Q: The target is DNA-3-methyladenine glycosylase I from Ligilactobacillus: MKCPWVYGAKQNLVKYHDKIWCKETHDENEMFRRLCLLIFQCGLKWQMILDKQEVLERIFYHFNPEKIVSIAMCDTYFTEYVTGSINNRKKIRAIIHNAETLIKLHEQGIYLKDLVWDCSNHRVIDHHWQHVEEIPNQTELSKQLTKKLRMAGFHFIGPKNMYVYLQMVGVLNDHLIYCESR

The starting minibinder is: QKELIKIIIKILKYIAQIYQDLLEKVSGDDDDDDGDGEYNPEIEAIQEFLDFLYEIIPILKKILEQQ

Structure prediction before any mutation:
């Protein structure tokens, strides 16, 4: 059996559930890419982000921070319509800002992966949930991560989206106890 | 024919700009750059309409080039 939210879902959501969601990664580039995708998701269904992911990654050069910042110098890039993108000015400004922040942090020897994984003492947290209704939308851990990332200079960061981010990078294992993708 | 297609493209671009401005307002213009916005069917509908416009404008431009 799998978590209930994948039954009847498109293949890309099932693949996300099986291969990405709540699977740990310590890769700096992958963790920043997922943070950017999560910012695009705000107010939308995750399915829409997955459907647009190839286009979004192409537009933002796989969310390479140096390339994002260099492109932001070109005003025409953000004033033209881009087919298949999420052309939300607030989200795009946040992604550009967060790319700048990450570059500066790296120059200081500070890494996103460490900021995130330090919150759990580098442990995967598994509550062995039996029902999806038991899964919270924020916790003290996600509030702690919010404070940490805000202090580091990241924008578009709140306790609810940081809870989802902890799932996306695998600090949390919120696969239900019977899920075969655990 | 050719002039009508040019006018339609201009109108569609103007409508897209209006909906971009609406999207920013609906996405929250109080102080919340905090990313905690829940699913909002209004945001989704505006985004889907913008997706439609971003698909048809290039098609119309291509038809214009074939003239």
């Amino acid at each position: 059996m799998k978590c209930p939210w994948v039954y009847g879902a498109k293949q890309n959501l099932v693949k996300y559930h099986d291969k990405i969601w709540c699977k740990e990664t310590h890769d700096e580039n992958e963790m920043f890419r997922r943070l950017c995708l999560l910012i695009f998701q705000c107010g939308l269904k995750w399915q829409m982000i997955l459907d647009k992911q190839e286009v979004l990654e192409r537009i933002f050069y796989h969310f390479n921070p140096e390339k994002i910042v260099s492109i932001a110098m070109c005003d025409t890039y953000f004033t033209e319509y881009v087919t298949g993108s999420i052309n939300n000015r607030k989200k795009i400004r946040a992604i550009i800002h967060n790319a700048e922040t990450l570059i500066k942090l790296h120059e200081q020897g500070i890494y996103l992966k460490d900021l995130v994984w330090d919150c759990s003492n580098h442990r995967v947290i598994d509550h062995h949930w039996q029902h999806v209704e038991e899964i919270p939308n924020q916790t003290e851990l996600s509030k702690q991560l919010t404070k940490k990332l805000r202090m580091a200079g990241f924008h578009f960061i709140g306790p609810k989206n940081m809870y989802v981010y902890l799932q996306m990078v695998g600090v949390l294992n919120d696969h239900l106890i019977y899920c075969e993708s655990r | 024919q050719k002039e009508l297609i040019k006018i339609i493209i201009k109108i569609l671009k103007y409508i897209a700009q209006i909906y971009q401005d609406l999207l920013e307002k609906v996405s929250g213009d109080d102080d919340d750059d905090d990313g905690d916005g829940e699913y909002n069917p209004e945001i989704e509908a505006i985004q889907e309409f913008l997706d439609f416009l971003y698909e048809i404008i290039p098609i119309l431009k291509k038809i214009l080039e074939q003239q």

A: All structures and outcomes here are computed rather than measured, with each change judged by how a model rates the predicted interface.

Q: The first candidate changes Gln47 to Met in the binder's second helix, where the glutamine rests against target Ile86. What happens?

A: Predicted affinity falls. Met47 lies against target Leu44, Met48 and Ser85, but the binder's Asp21 and Glu24 lose their salt bridges to target Arg89. The greasier side chain may shift how the binder sits, so the start remains the running best.

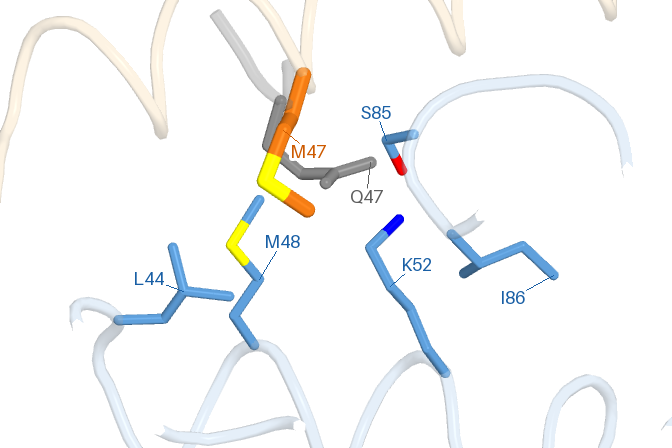
Gln47 to Met near target Leu44, Met48 and Ile86, with the old side chain gray, the new one orange and target residues blue. These views use one predicted model apiece and draw its polar contacts as dashes; a bond that most other predictions lack is treated as absent in the text.

Q: What about Glu24 to Asp in the first helix? The glutamate forms a salt bridge with target Arg89.

A: Predicted binding is essentially unchanged, and the change is not kept. Asp24 retains the bridge and touches target Lys90, so a shorter acid seems sufficient.

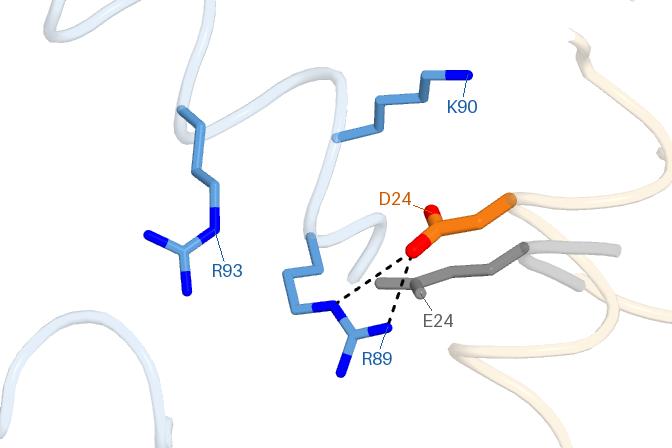
Glu24 to Asp near target Arg89, Lys90 and Arg93.

Q: And Gln47 to Asn, shortening the residue that leans on target Ile86?

A: This is computed to be unfavorable and is dropped. Asn47 hydrogen-bonds to the backbone of target Asn87 but leaves Ile86. With methionine also inferior, the position may need both glutamine's reach and its polar tip.

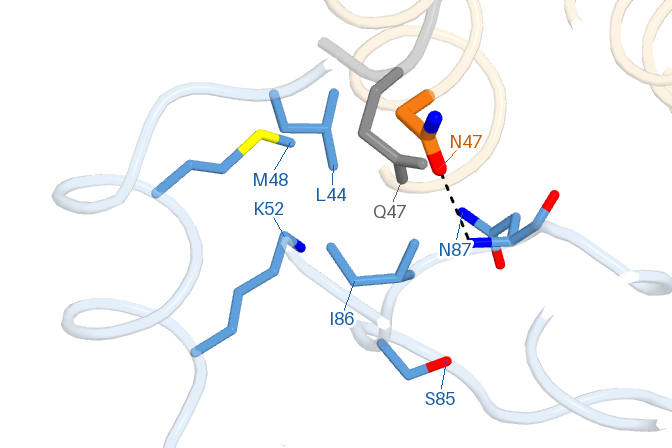
Gln47 to Asn near target Ile86 and Asn87.

Q: Suppose Gln17 goes to Pro, Glu38 to Gly and Glu44 to Asp. Gln17 grazes target Arg89, Glu38 in the binder's loop pairs with target Lys160, and Glu44 skims target Leu44, Lys45 and Met48.

A: Predicted binding is weaker, so the start stays. Pro17 and Asp44 hardly engage, while Gly38 has a backbone hydrogen bond to target Gly43 and no salt bridge. The missing charge or a proline straining the first helix could be responsible.

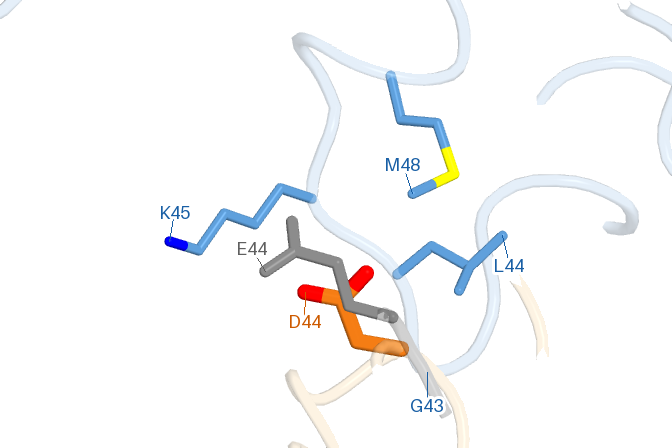
Glu44 to Asp near target Gly43, Leu44, Lys45 and Met48.

Q: How about Asp36 to Gly with Glu44 to Gln? Asp36 lies along target Gly158 to Lys160 and bonds to the backbone of Lys160 and Asn161; Glu44 makes only glancing contact.

A: Predicted affinity holds about level, and neither is kept. Gly36 only brushes the target, whereas Gln44 lies against target Lys45 and Met48 and bonds to the Lys45 backbone. Loss and gain may cancel, or both may matter little.

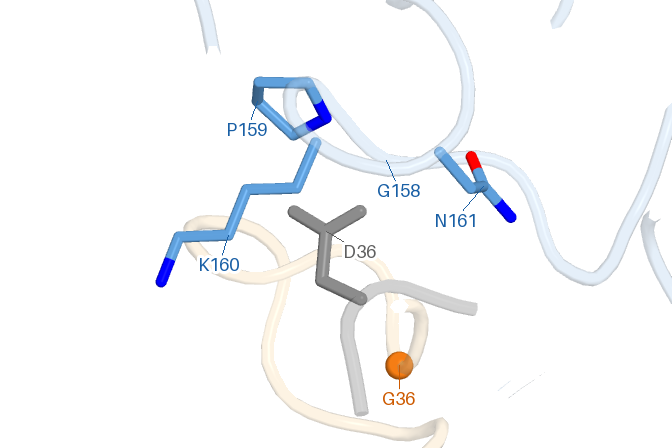
Asp36 to Gly near target Gly158, Pro159, Lys160 and Asn161.

Q: What if Asp36 to Gly comes with Leu23 to Val, whose leucine sits against target Asn88?

A: Again predicted binding is about the same, leaving the start in place. Both smaller residues nearly lose contact, while binder Glu24 picks up contacts with target Asn88, Arg89 and Lys90. Asp36 looks dispensable despite its hydrogen bonds.

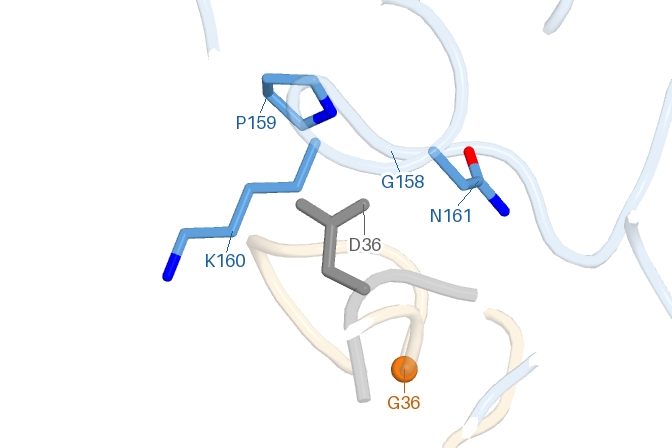
Asp36 to Gly beside the target stretch from Gly158 to Asn161.

Q: Now take Gly28 to Pro with Glu44 to Gln. The backbone of Gly28, in the loop, bonds to target Lys90, and Glu44 is scarcely engaged.

A: Predicted affinity rises, making this the running best. Gln44 settles against target Leu44 and Lys45, again bonding to the Lys45 backbone. Pro28 touches little, but binder Glu24 and Ser27 gain backbone bonds to target Lys90. Proline may steady the loop, though it is not tested alone.

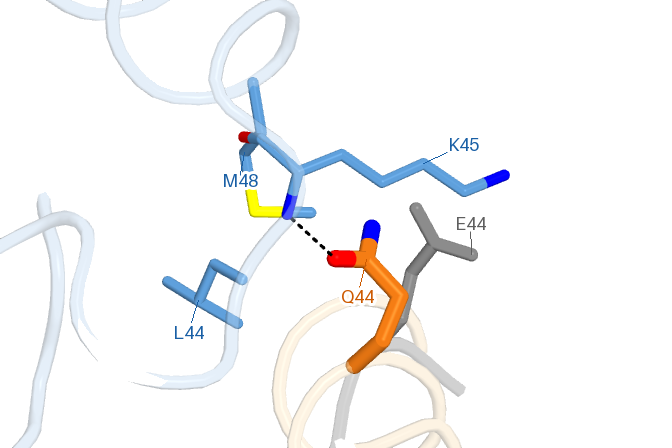
Glu44 to Gln near target Leu44, Lys45 and Met48.

Q: On that design, what do Ser27 to Thr, Asp30 to Phe and Ile43 to Leu do? Ser27 bonds to target Asn88 and Lys90, Asp30 to target His155 and the Phe156 backbone, and Ile43 touches target Leu44.

A: The candidate is superior by the score, and all three carry forward. Thr27 keeps serine's bonds and also presses on target Lys90 and Phe156. Phe30 meets target Cys42, Phe156 and Ile157, and Leu43 reaches target Gly43 as well as Leu44. Covering more nonpolar surface plausibly helps, but the credit cannot be divided.

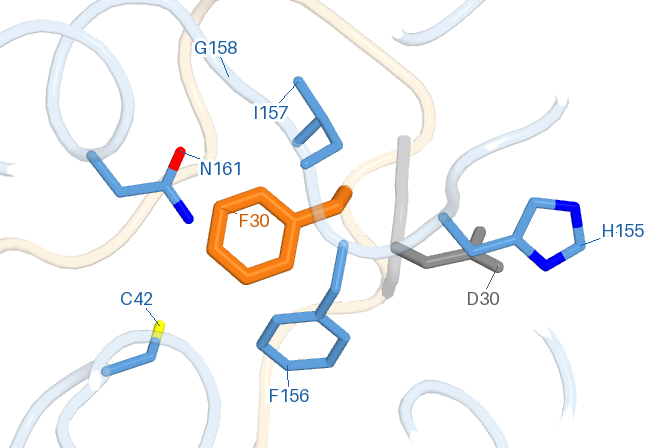
Asp30 to Phe near target Cys42, His155, Phe156 and Ile157.

Q: And Asp33 to Leu with Asp36 to Trp? Asp33 pairs with target Arg150 and touches Pro159, while Asp36 now just skirts target Lys160 and Asn161.

A: There is no real difference in predicted binding, so both are set aside. Leu33 leans on target Arg150, and Trp36 on target Cys42, Phe156 and Asn161. Binder Phe30 loses Cys42, so the new packing may merely replace existing contacts.

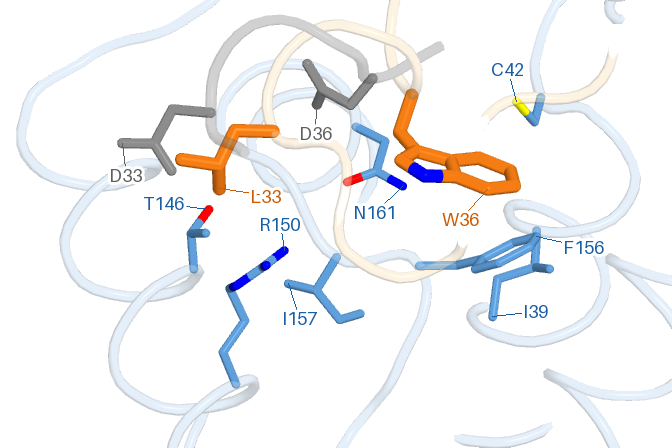
Asp36 to Trp and Asp33 to Leu near target Cys42, Arg150, Phe156 and Asn161.

Q: How does Glu24 to Asp fare now that the glutamate bridges target Arg89 and Arg93 and contacts Lys90?

A: Predicted affinity barely moves, and Glu24 stays. Aspartate keeps the Arg89 bridge and the backbone bond to Lys90, suggesting that the Arg93 bridge is not essential.

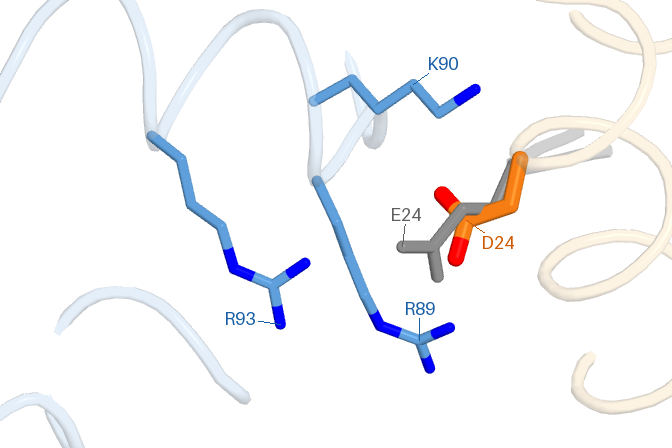
Glu24 to Asp beside target Arg89, Lys90 and Arg93.

Q: Consider Gly35 to Pro with Asp36 to Gly. Gly35 has no lasting contact, and Asp36 is at the fringe of target Lys160 and Asn161.

A: Predicted binding is improved, and this becomes the running best. Pro35 nestles against target Phe156 and Ile157, and binder Pro28 now meets Phe156 too. Gly36 touches little. The proline ring probably suits this nonpolar patch, with glycine perhaps letting the loop turn.

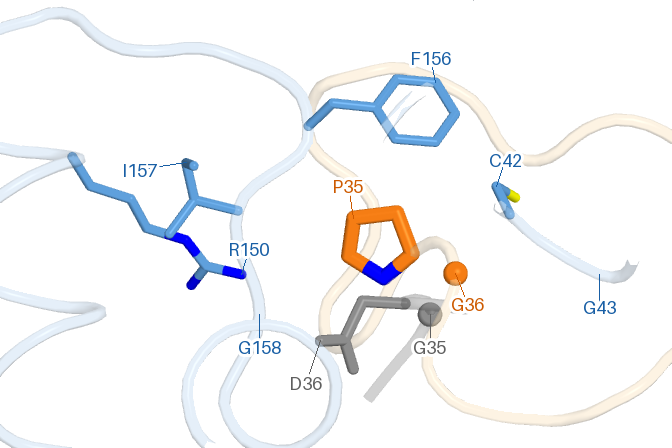
Gly35 to Pro and Asp36 to Gly near target Cys42, Phe156 and Ile157, with the old binder laid onto the new pose.

Q: What follows from Pro28 to Met and Glu38 to Arg? Pro28 rests on target Cys42 and Phe156, and Glu38 pairs with target Lys160.

A: Predicted affinity falls sharply, and both are discarded. Met28 only grazes target Lys90, which loses contacts with binder Glu24 and Asp29. Arg38 puts a positive charge where an acid complemented Lys160. A looser loop and mismatched charge may both contribute.

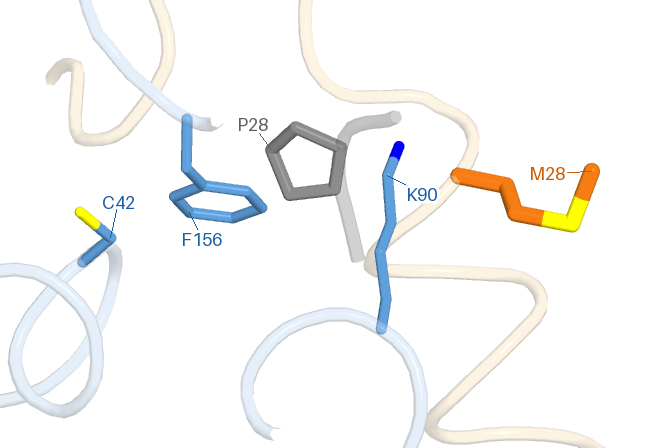
Pro28 to Met near target Cys42, Lys90 and Phe156.

Q: And Thr27 to Asn with Pro28 to Glu? Thr27 contacts target Asn88, Lys90 and Phe156, beside the proline on Cys42 and Phe156.

A: Predicted binding is much weaker, so the running best stands. Asn27 keeps only the hydrogen bond to Asn88, and Glu28 finds no stable partner. These polar replacements probably suit the nonpolar patch poorly. Both candidates removing Pro28 suffer badly, although each carries another change.

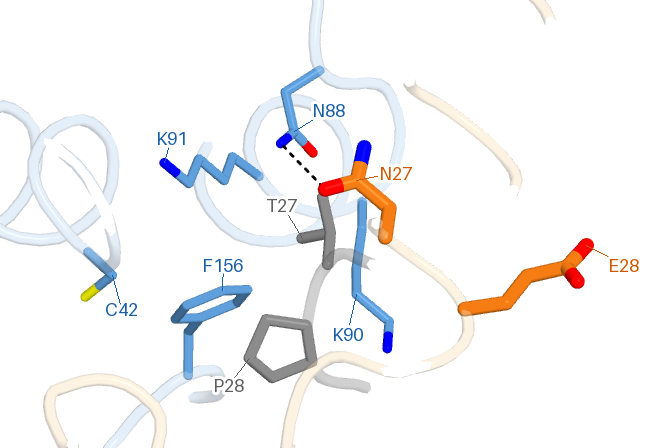
Thr27 to Asn and Pro28 to Glu near target Cys42, Asn88, Lys90 and Phe156.

Q: What about Asp33 to Pro and Asp34 to Glu? The Asp33 backbone bonds to target Arg150; Asp34 lies on target Pro159 and Lys160, bonding to the latter's backbone.

A: Predicted binding is effectively unchanged, and neither is adopted. Pro33 preserves the backbone bond, and Glu34 keeps the packing without the hydrogen bond. The side chain at 33 seems to matter little.

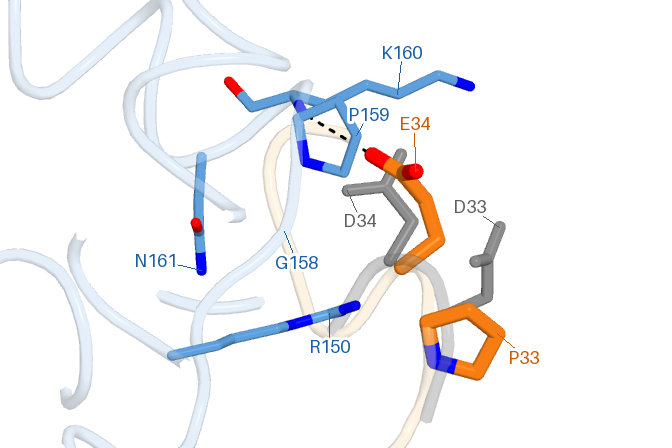
Asp33 to Pro and Asp34 to Glu near target Arg150, Pro159 and Lys160.

Q: Suppose Gly36 goes to Val. The glycine lightly touches target Cys42, Gly43 and Asn161.

A: Predicted binding is reduced, so glycine stays. Val36 presses on target Cys42, Phe156 and Asn161, but binder Pro28 and Pro35 both lose Phe156. Tryptophan was tolerated here before Pro35 arrived, so the likely problem is disturbing the loop around that proline, rather than size alone.

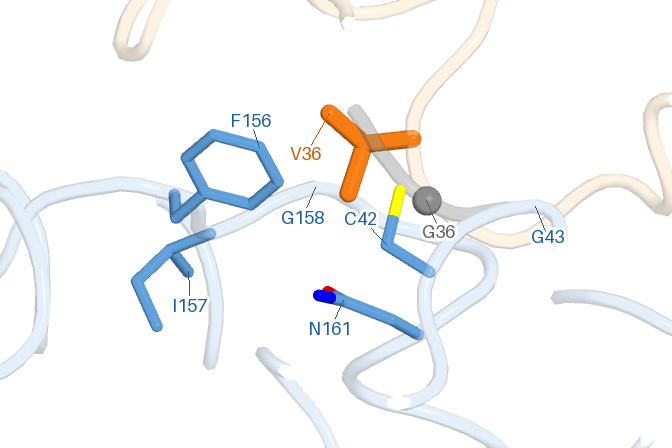
Gly36 to Val near target Cys42, Phe156 and Asn161.

Q: How do Gln47 to Met and Leu50 to Val fare in the second helix? Gln47 now contacts target Leu44, Met48 and Ile86; Leu50 has no consistent partner.

A: The pair is inferior by the score and is left behind. Met47 keeps Leu44 and Met48 but loses Ile86, and Val50 remains out of contact. This fits the earlier preference for glutamine at 47, though valine, a poorer helix former, may contribute.

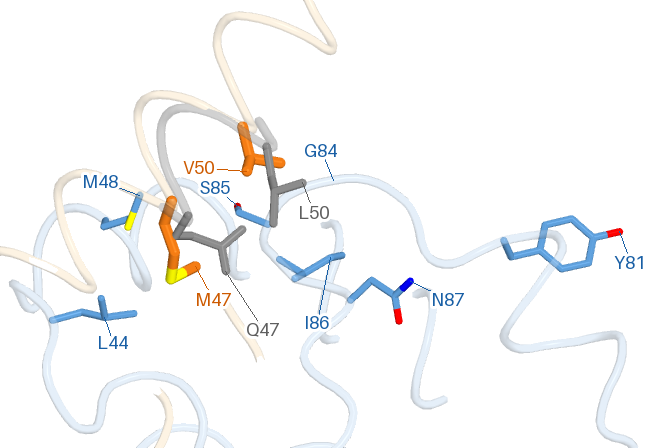
Gln47 to Met and Leu50 to Val near target Leu44, Met48, Ile86 and Asn87.

Q: Take Glu24 to Lys, Thr27 to Ile and Asp32 to Ala. Glu24 bridges target Arg93 and contacts Lys90, Thr27 bonds to target Asn88, and the Asp32 backbone bonds to target Arg150.

A: This is computed to be strongly unfavorable, and none is kept. Lys24 and Ala32 scarcely reach the target, while Ile27 keeps its packing but has no hydroxyl for Asn88. Since aspartate was tolerated at 24, a positive charge facing this basic patch is a plausible cause, though not an isolated one.

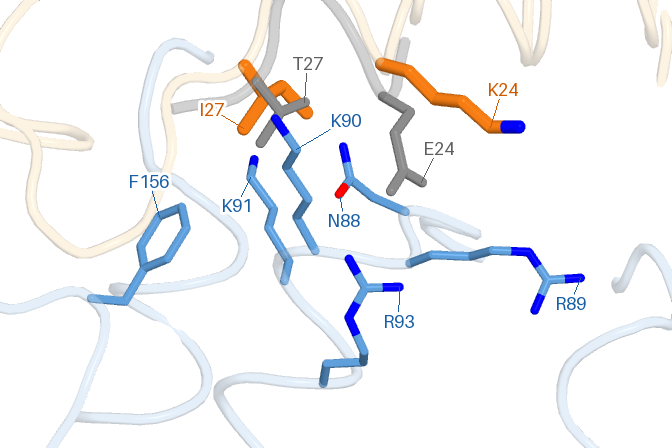
Thr27 to Ile and Glu24 to Lys near target Asn88, Lys90, Arg93 and Phe156.

Q: And Leu50 to Gln, where the leucine makes no regular contact with the target?

A: Predicted binding is stronger, giving a new running best. Gln50 lies against target Asn87 and hydrogen-bonds to its backbone. Binder Tyr54 gains a bond to Asn87 and contact with target Val82, and binder Lys13 meets target Tyr81. The amide probably satisfies a polar backbone group that leucine or valine cannot.

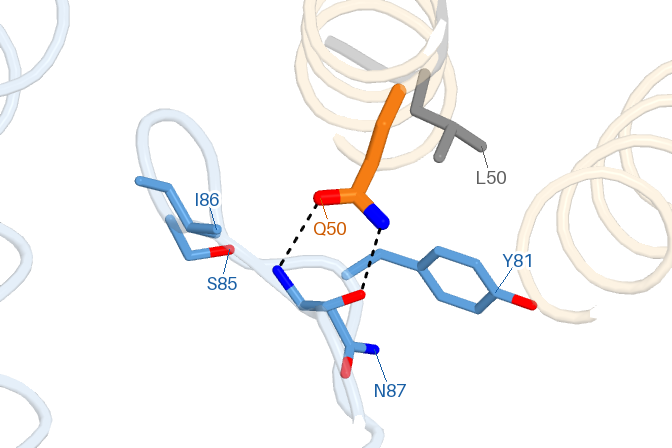
Leu50 to Gln near target Tyr81, Ile86 and Asn87.

Q: Which design is best overall?

A: That last candidate, with predicted binding far stronger than the start's and a confidently modelled interface. It carries Thr27, Pro28, Phe30, Pro35, Gly36, Leu43, Gln44 and Gln50: QKELIKIIIKILKYIAQIYQDLLEKVTPDFDDDDPGGEYNPELQAIQEFQDFLYEIIPILKKILEQQ

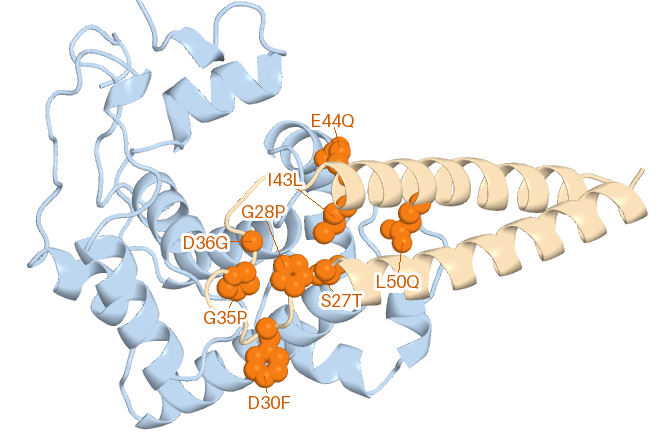
The final complex, with the target pale blue, the binder pale orange and side chains that differ from the start as orange spheres.

Q: What does this target want from a binder?

A: The predictions favor a loop that covers the target's Cys42, His155, Phe156 and Ile157 with rings: binder Pro28, Phe30 and Pro35, followed by a flexible Gly36. Thr27 adds packing there and a hydroxyl for target Asn88. These arrived in combinations, so their individual shares are uncertain.

Around that patch, the favored designs keep acids facing positive charges: binder Glu24, or aspartate, near target Arg89, Lys90 and Arg93, Asp29 at Lys90, and Glu38 at Lys160.

Along the second helix they favor glutamines, long enough to pack and polar enough to hydrogen-bond. Binder Gln44 meets the target's Lys45 backbone, Gln47 spans Leu44, Met48 and Ile86, and Gln50 meets the Asn87 backbone, with single changes supporting the last two. Binder Asp51 at target Lys52 and Tyr54 at target Tyr81 also contribute contacts, but are never varied.

The predictions argue against methionine or asparagine at binder position 47 and valine at 36 beside Pro35. On the evidence of combined changes, they also disfavor replacing Pro28, losing the hydroxyl at 27, or putting positive charges at 24 or 38.